User: How can a nanobody grip a patch that mixes greasy strands with charged, proline-rich loops? The target is a cupin domain-containing protein from Micrococcales.

Target sequence: MNIEPVLPTTKNPPERFAGDVWLDPIAMPHEEGQTMVVATVRFAPGARTAWHSHEYGQYLRVTQGIGRFGTRDGKIIEVHPGQTLYTPPGEEHWHAAAPGCFMEHIAMLQNGEDPSTLQRARHPRLRPRREGHGSP

Starting nanobody: QVQLQESGGGLVQAGGSLRLSCAVSGITVSTGFIYWYRQAPGKQRELVAIIISEDLIKYADSAKGRFTISRDNTKNTVYLQMDNLKPEDTAVYYCNAFNVLFQYWGQGTQVTVSS

Folding the sequences together gives this model.
Amino acid sequence: MNIEPVLPTTKNPPERFAGDVWLDPIAMPHEEGQTMVVATVRFAPGARTAWHSHEYGQYLRVTQGIGRFGTRDGKIIEVHPGQTLYTPPGEEHWHAAAPGCFMEHIAMLQNGEDPSTLQRARHPRLRPRREGHGSP
Amino acid sequence: QVQLQESGGGLVQAGGSLRLSCAVSGITVSTGFIYWYRQAPGKQRELVAIIISEDLIKYADSAKGRFTISRDNTKNTVYLQMDNLKPEDTAVYYCNAFNVLFQYWGQGTQVTVSS
């Protein structure tokens, strides 16, 4: 067993993100047959991902700030530190810091032959019509 | 944008050597996770070598002792030196990289080893 090397923070690729996002690897494949990929992802206020999906789904654990996560059916979920969001295989979604907030989450996924799929590098539009008074 | 382009493949006699190159743009190879894979006709793609850092290099059993992965940070390029080549090394060789969560593949370069 060994302590993993500390690697430099990576600035987001512009085709996959809008605004400022920084990524730090936690776990990457080291051996044949390993597929686990884990990273910390940090969003400045106003930052967000493009629409994308993952072949084997993804777990997203918010660790700091407030996250917003949206799906094609118009659902937007607000996620707070200590909560974990699961996105099923093939479900298109986006990640963002909530308005006026930063956000940090851990992303946990299996590497597949189908990388995160972008139809187009577009910014998600937050709908102004979230008017419900329901509980989370 | 991230792009990977392999080169250096070709026809070589058994016992010979080739050096493959993977030219990378859009990420820095010194901080990237870079992999070489190969795929022979009718077979599954298999891992050949991994370079994560100067201190973290791994080889598949079929490559150990014969192949050497390295990088040149000034050219942003990763190499696979292949020595003592055998006919069973005949395959398309692919460069693969992660930019943390995002995976990228090159187009591949054909290596053919004749007896």
């Amino acid at each position: 067993m060994n302590i993993e090397p500390v690697l430099p923070t990576t600035k987001n690729p512009p085709e996959r993100f809008a605004g400022d996002v920084w990524l730090d690897p936690i776990a990457m494949p080291h051996e044949e047959g390993q597929t686990m990929v884990v990273a910390t992802v940090r969003f400045a206020p106003g930052a967000r991902t493009a629409w994308h999906s993952h072949e084997y789904g993804q777990y997203l654990r918010v660790t700091q700030g407030i996250g917003r996560f949206g799906t094609r059916d118009g659902k937007i979920i607000e996620v707070h530190p200590g909560q974990t969001l699961y996105t099923p295989p093939g479900e298109e979604h986006w990640h963002a810091a909530a308005p006026g907030c930063f956000m940090e989450h851990i992303a946990m996924l299996q590497n597949g032959e189908d990388p995160s799929t972008l139809q187009r590098a577009r910014h998600p539009r937050l709908r102004p019509r979230r008017e419900g008074h329901g509980s989370p | 944008q991230v792009q990977l382009q392999e080169s250096g493949g070709g026809l070589v006699q058994a016992g010979g050597s080739l050096r493959l190159s993977c030219a990378v743009s859009g990420i820095t190879v010194s901080t990237g996770f870079i992999y070489w894979y190969r795929q022979a006709p009718g077979k599954q793609r298999e891992l050949v070598a991994i370079i994560i850092s100067e201190d973290l290099i791994k080889y598949a059993d079929s490559a150990k002792g014969r192949f050497t992965i390295s990088r040149d940070n000034t050219k942003n390029t990763v190499y696979l030196q292949m020595d003592n080549l055998k006919p069973e090394d005949t395959a398309v060789y692919y460069c693969n990289a992660f930019n943390v969560l995002f995976q990228y593949w090159g187009q591949g370069t054909q290596v053919t080893v004749s007896s």

Model: It has to bury nonpolar surface while satisfying nearby polar groups. Initially, the binder's CDR3 covers target strand residues L23, V37 and A39 and helical R16, while CDR1 and CDR2 meet the target's loops around L7 and H30. Numbering is sequential along each chain, not an antibody scheme. All structures and binding outcomes here are computed predictions, not measurements.

User: What do Y35V, F98H, V100W and F102M do to the binder?

Model: Together they are predicted to destabilize the complex. In CDR1, V35 cannot keep tyrosine's hydrogen bond to the target's P29 backbone. In CDR3, M102 leaves target P13, R16 and F17 for H52. The pose shifts, and no single edit can be blamed.

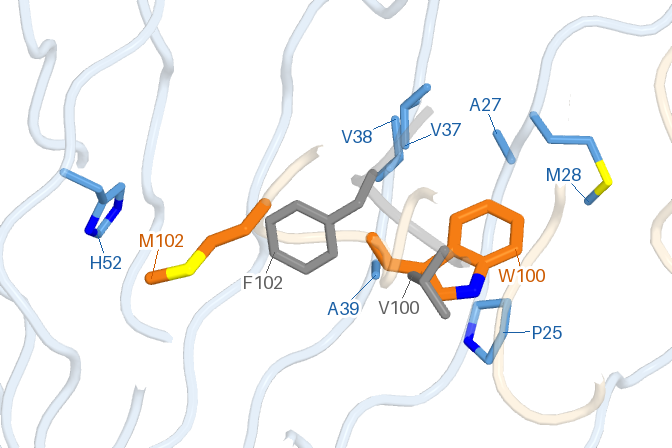
V100W and F102M near target P25, M28 and H52, with old side chains gray, new ones orange and target residues blue. Throughout, dashed lines are the polar contacts of just the one model drawn; the discussion ignores those that don't recur across predictions.

User: And F102Q with Y104R?

Model: Predicted binding is much weaker, with no reliable pose. Both original CDR3 rings contacted target R16, so lost packing and a new positive charge near that arginine are plausible causes.

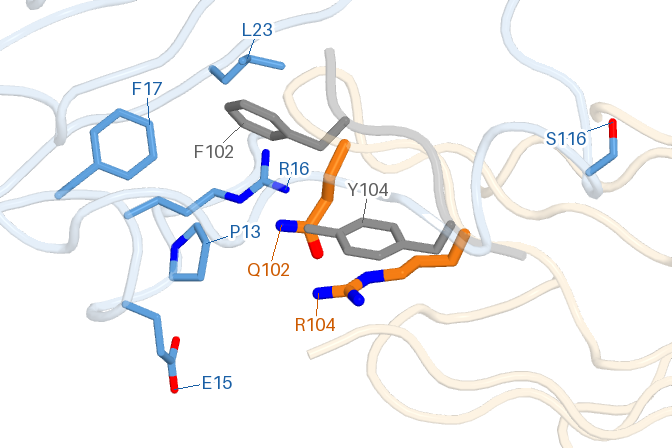
F102Q and Y104R with target P13, R16 and F17.

User: What about F98K and F102W?

Model: Predicted binding is essentially unchanged, so the start remains the current lead. W102 keeps phenylalanine's partners and adds target L23, while K98 trades target M28, V37 and N111 for P29. Gain and loss may cancel.

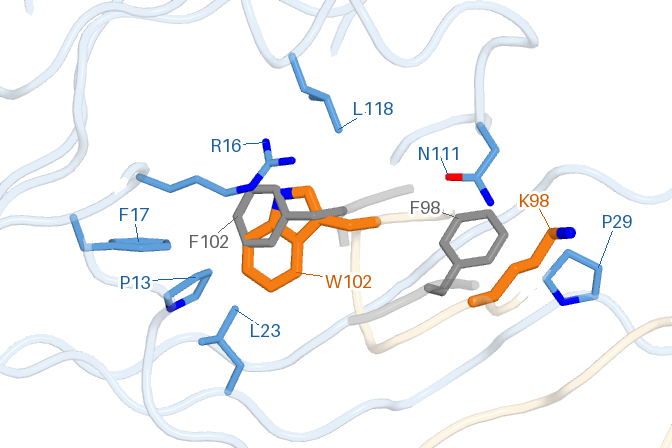
F102W and F98K with target F17, L23 and P29.

User: L101I with Y104L?

Model: This pair is expected to hurt. The pose shifts, and I101 leaves target L23, A39 and A107 for F17 and H52. Leucine at binder 104 cannot make tyrosine's hydrogen bond to target R16.

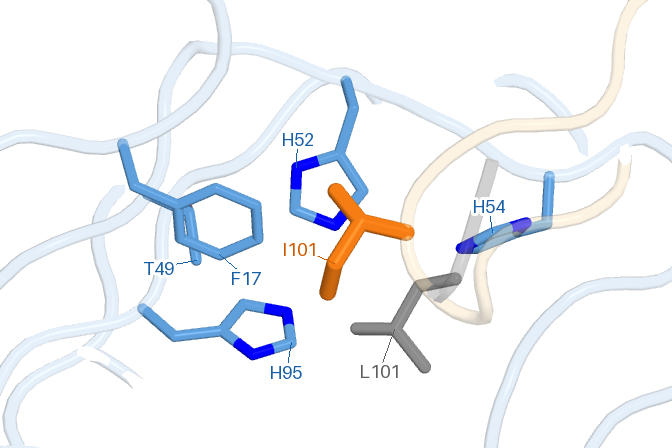
L101I with target F17, H52 and H54, the old binder overlaid on the new pose.

User: How about F33Y, Y35N, F98M and F102H?

Model: Predicted binding is weaker. Y33 keeps target L7 and M28, but the shorter N35 loses the bond to target P29. H102 hydrogen-bonds to target R16 while giving up P13 and F17, perhaps a poor exchange for nonpolar burial.

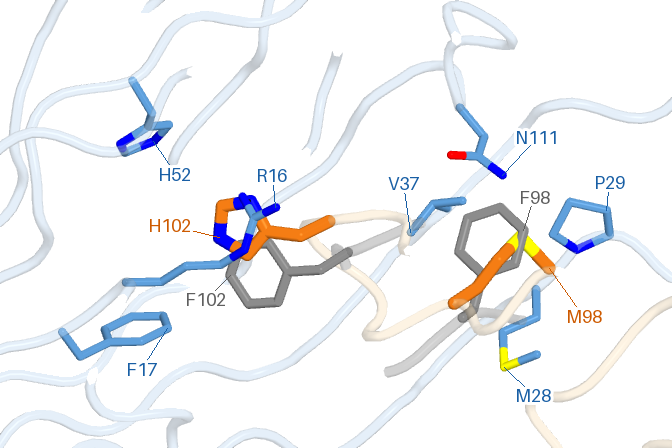
F102H and F98M with target R16, M28 and P29.

User: I52A, F98L and Y104P?

Model: They are expected to make little difference. In CDR2, A52 loses target H30, and P104 loses the bond to target R16. As the pose shifts, binder F33 picks up H30 and Y35 picks up target M28, possibly compensating.

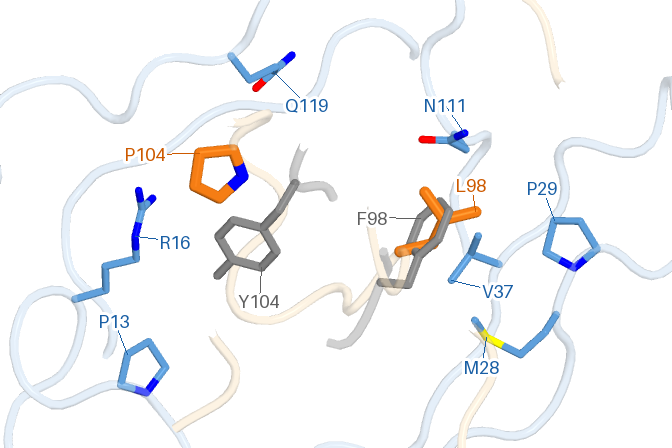
F98L and Y104P with target R16, P29 and V37.

User: What if I52R accompanies L101I?

Model: Predicted stability stays about level. R52 exchanges packing on target H30 for a salt bridge with E4. I101 stays on the target's strands, against L23, V37 and L109, so isoleucine there need not displace the binder.

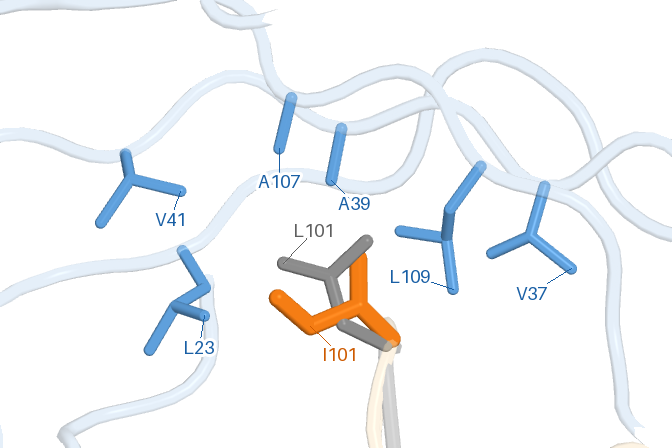
L101I with target L23, V37 and L109.

User: K58Y, L101V and Y104Q?

Model: This variant is predicted to destabilize the complex, and it docks differently. Y58 forfeits lysine's salt bridge with target E31, Q104 finds no lasting partner, and the smaller V101 moves to target F17, V41 and T49.

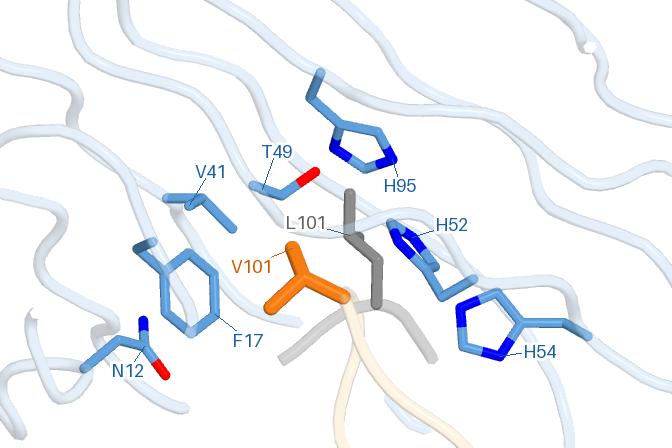
L101V with target F17, V41 and T49, the old binder overlaid on the new pose.

User: I52L, V100W and L101F?

Model: Predicted binding is stronger, and this variant becomes the current lead. With a shift in pose, F101 keeps leucine's partners and adds target V37, V41 and L109, a nonpolar surface suited to a broad ring. W100 hydrogen-bonds to target T10 and packs widely, including against F17, V21 and W22. L52 only grazes the target. Greater CDR3 burial probably helps, though no edit is isolated.

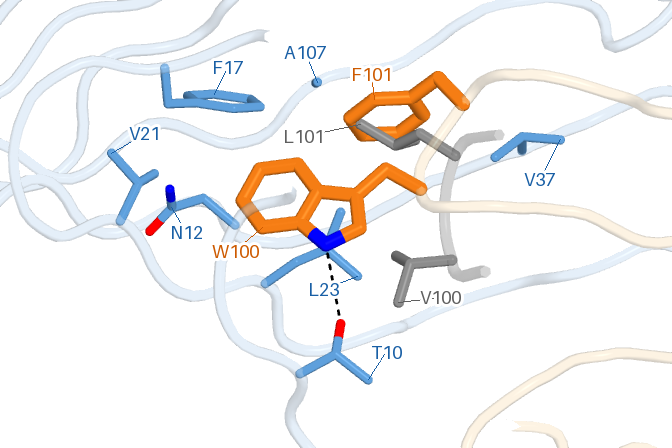
V100W and L101F with target T10, F17, L23 and V37.

User: From there, F33R, F101I, F102G and Y104G?

Model: They are expected to hurt badly, and no dependable pose emerges. Four aromatic rings disappear, including F33 against target L7, P25 and M28, and F101 against the strands. The glycines may also loosen CDR3.

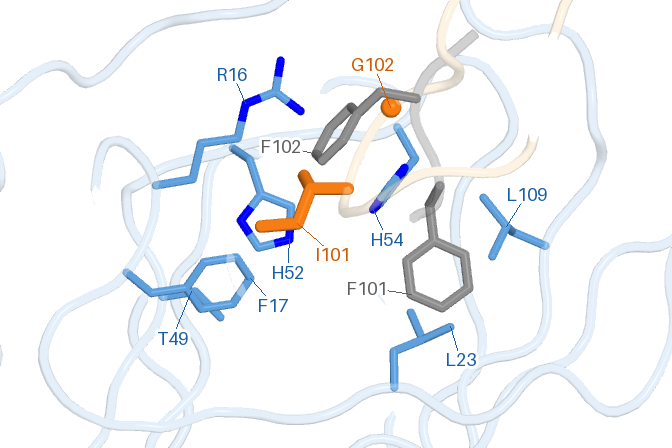
F101I and F102G with target R16, F17 and L23.

User: L56F and F102W?

Model: These are predicted to stabilize the complex, and both carry forward. In CDR2, leucine only brushed target P5 and L7, whereas F56 packs against both and H30. W102 extends from target R16 to F17 and H52. Both larger rings seem to fill available space.

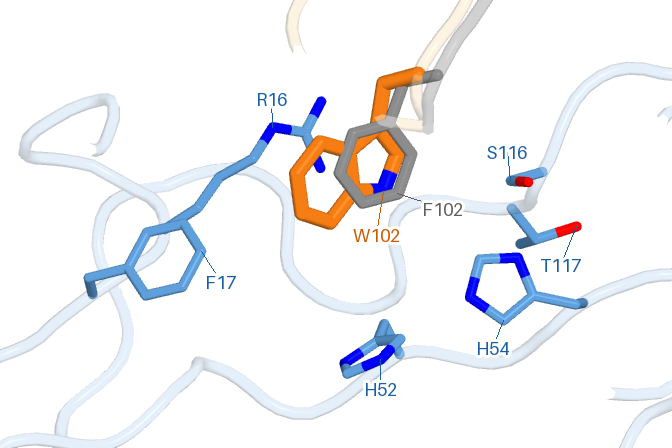
F102W with target R16, F17 and H52.

User: T31N, K58L and Q103E?

Model: Predicted binding is far weaker, and the pose is uncertain. Leucine cannot replace K58's hydrogen bonds to target H30 or its salt bridge with E31. Q103 bonded to target N111, and glutamate there might be repelled by nearby target E113.

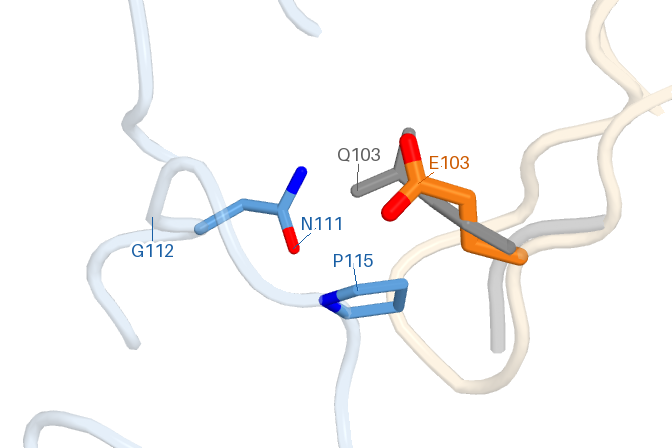
Q103E, overlaid on the earlier pose, with target N111, G112 and P115.

User: L52A, F56V and W100F?

Model: The complex is predicted to be strongly destabilized. All three side chains shrink and the pose shifts. A52 loses target L7, V56 keeps only a glancing touch on target P5, and F100 drops target W22, V41 and the bond to T10.

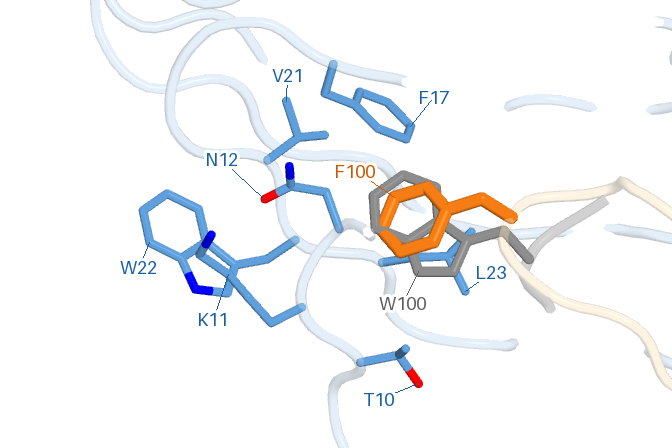
W100F with target T10, F17 and W22.

User: Y35K with Y104E?

Model: The pair is expected to hurt greatly. The binder docks differently, with K35 bonding to target N111 instead of the P29 backbone. E104 might seem a match for target R16, but it holds no stable contact.

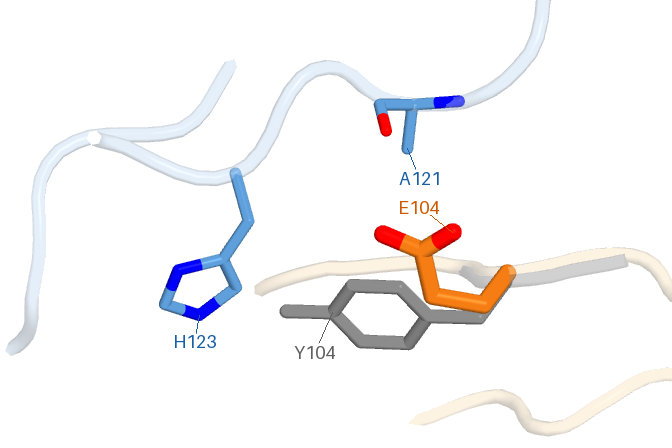
Y104E with target A121 and H123, the old binder overlaid on the new pose.

User: S53T, F98K, W100V and Q103P?

Model: The set is expected to help, and it becomes the current lead. V100 swaps tryptophan's many partners for target L23 and P25, K98 keeps target M28, P103 loses the bond to target N111, and T53 skims the target's V6 to P8. Elsewhere, binder F33, L52 and W102 gain target P8, M28 and P13, respectively. The contacts don't clearly explain the gain, though proline may stiffen CDR3.

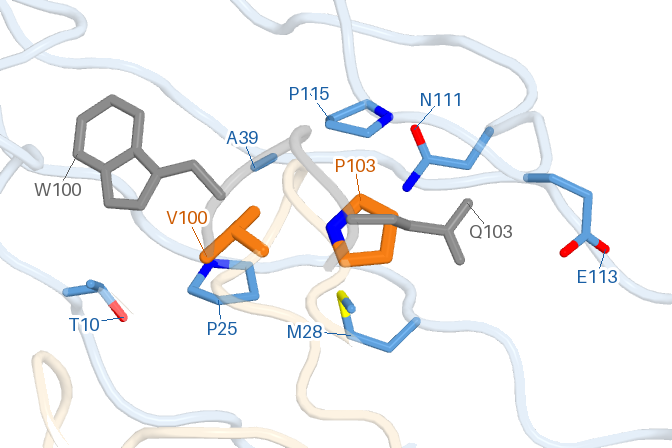
W100V and Q103P with target P25, M28 and N111.

User: N99D and W102F?

Model: Predicted binding is weaker. D99 gains a salt bridge with target R16, but F102 gives up target P13, F17 and L23, keeping R16 and adding H54. The charge pair apparently cannot repay the lost packing.

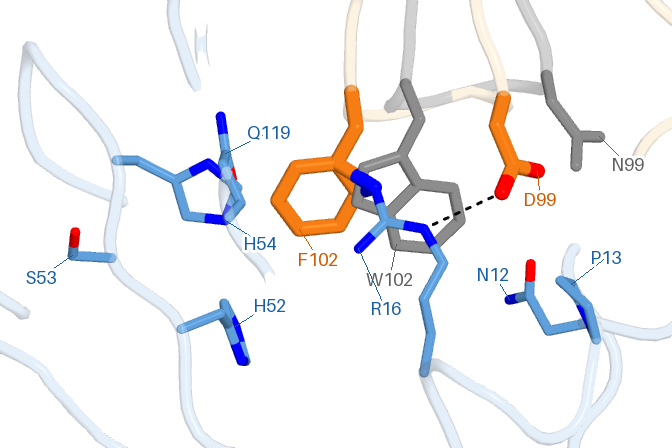
W102F and N99D with target P13, R16 and H54.

User: L52Y and V100T?

Model: They are predicted to destabilize the complex severely. Y52 leaves target M28 and H30, gaining P8. T100 loses target P25 and brings a hydroxyl to a greasy spot. Binder F33 and Y35 also lose packing, suggesting the disturbance spreads.

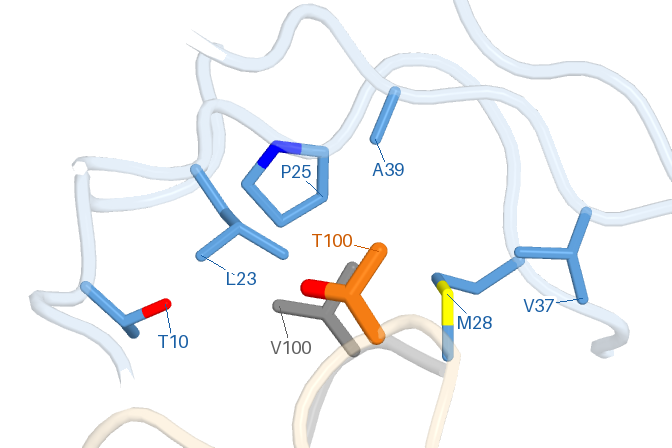
V100T with target L23 and P25.

User: Y35M with N99L?

Model: Predicted binding is much weaker. L99 gains packing on target T10 and P13, but M35 lacks the hydroxyl that bonded to the target's P29 backbone. Binder F33 also slips off target L7, P8 and P25, so tyrosine may help seat its neighbor.

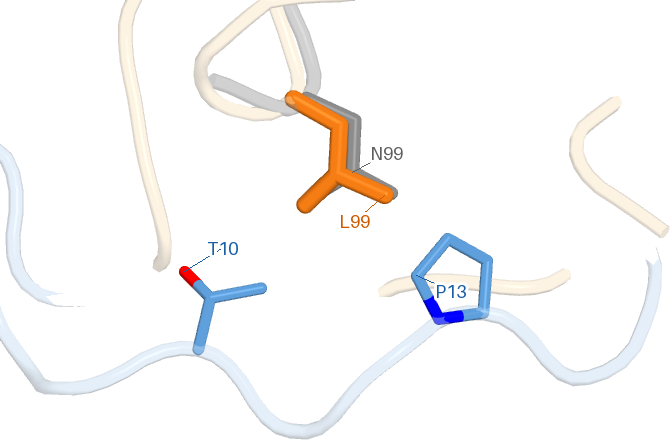
N99L with target T10 and P13.

User: Which design is best overall, and what does this target want?

Model: The best carries I52L, S53T, L56F, F98K, L101F, F102W and Q103P, with position 100 back to valine. Its modelled interface is confident, and its predicted binding is far stronger than the start's.

Final sequence: QVQLQESGGGLVQAGGSLRLSCAVSGITVSTGFIYWYRQAPGKQRELVAIILTEDFIKYADSAKGRFTISRDNTKNTVYLQMDNLKPEDTAVYYCNAKNVFWPYWGQGTQVTVSS

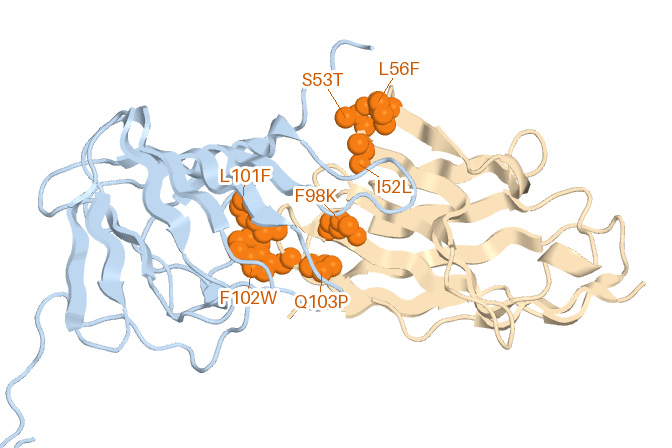
The final complex, with the target pale blue, the binder pale orange and side chains that differ from the start as orange spheres.

The predictions favor aromatic rings in CDR3: binder F101 on target V37, A39, V41, A107 and L109, and W102 on target P13, R16, F17 and L23. Beside them, a small nonpolar V100 suffices against target L23 and P25. Along the target's loops, they favor nonpolar binder F33, L52 and F56, which together cover P5, L7, P8, M28 and H30.

The favored polar anchors are binder Y35, bonded to the target's P29 backbone, and K58, engaging target H30 and E31. Every variant replacing either has weaker predicted binding. The predictions also argue against shrinking several packing residues at once, or giving up nonpolar burial for a salt bridge. Because the edits come in groups, these preferences for individual positions remain inferences.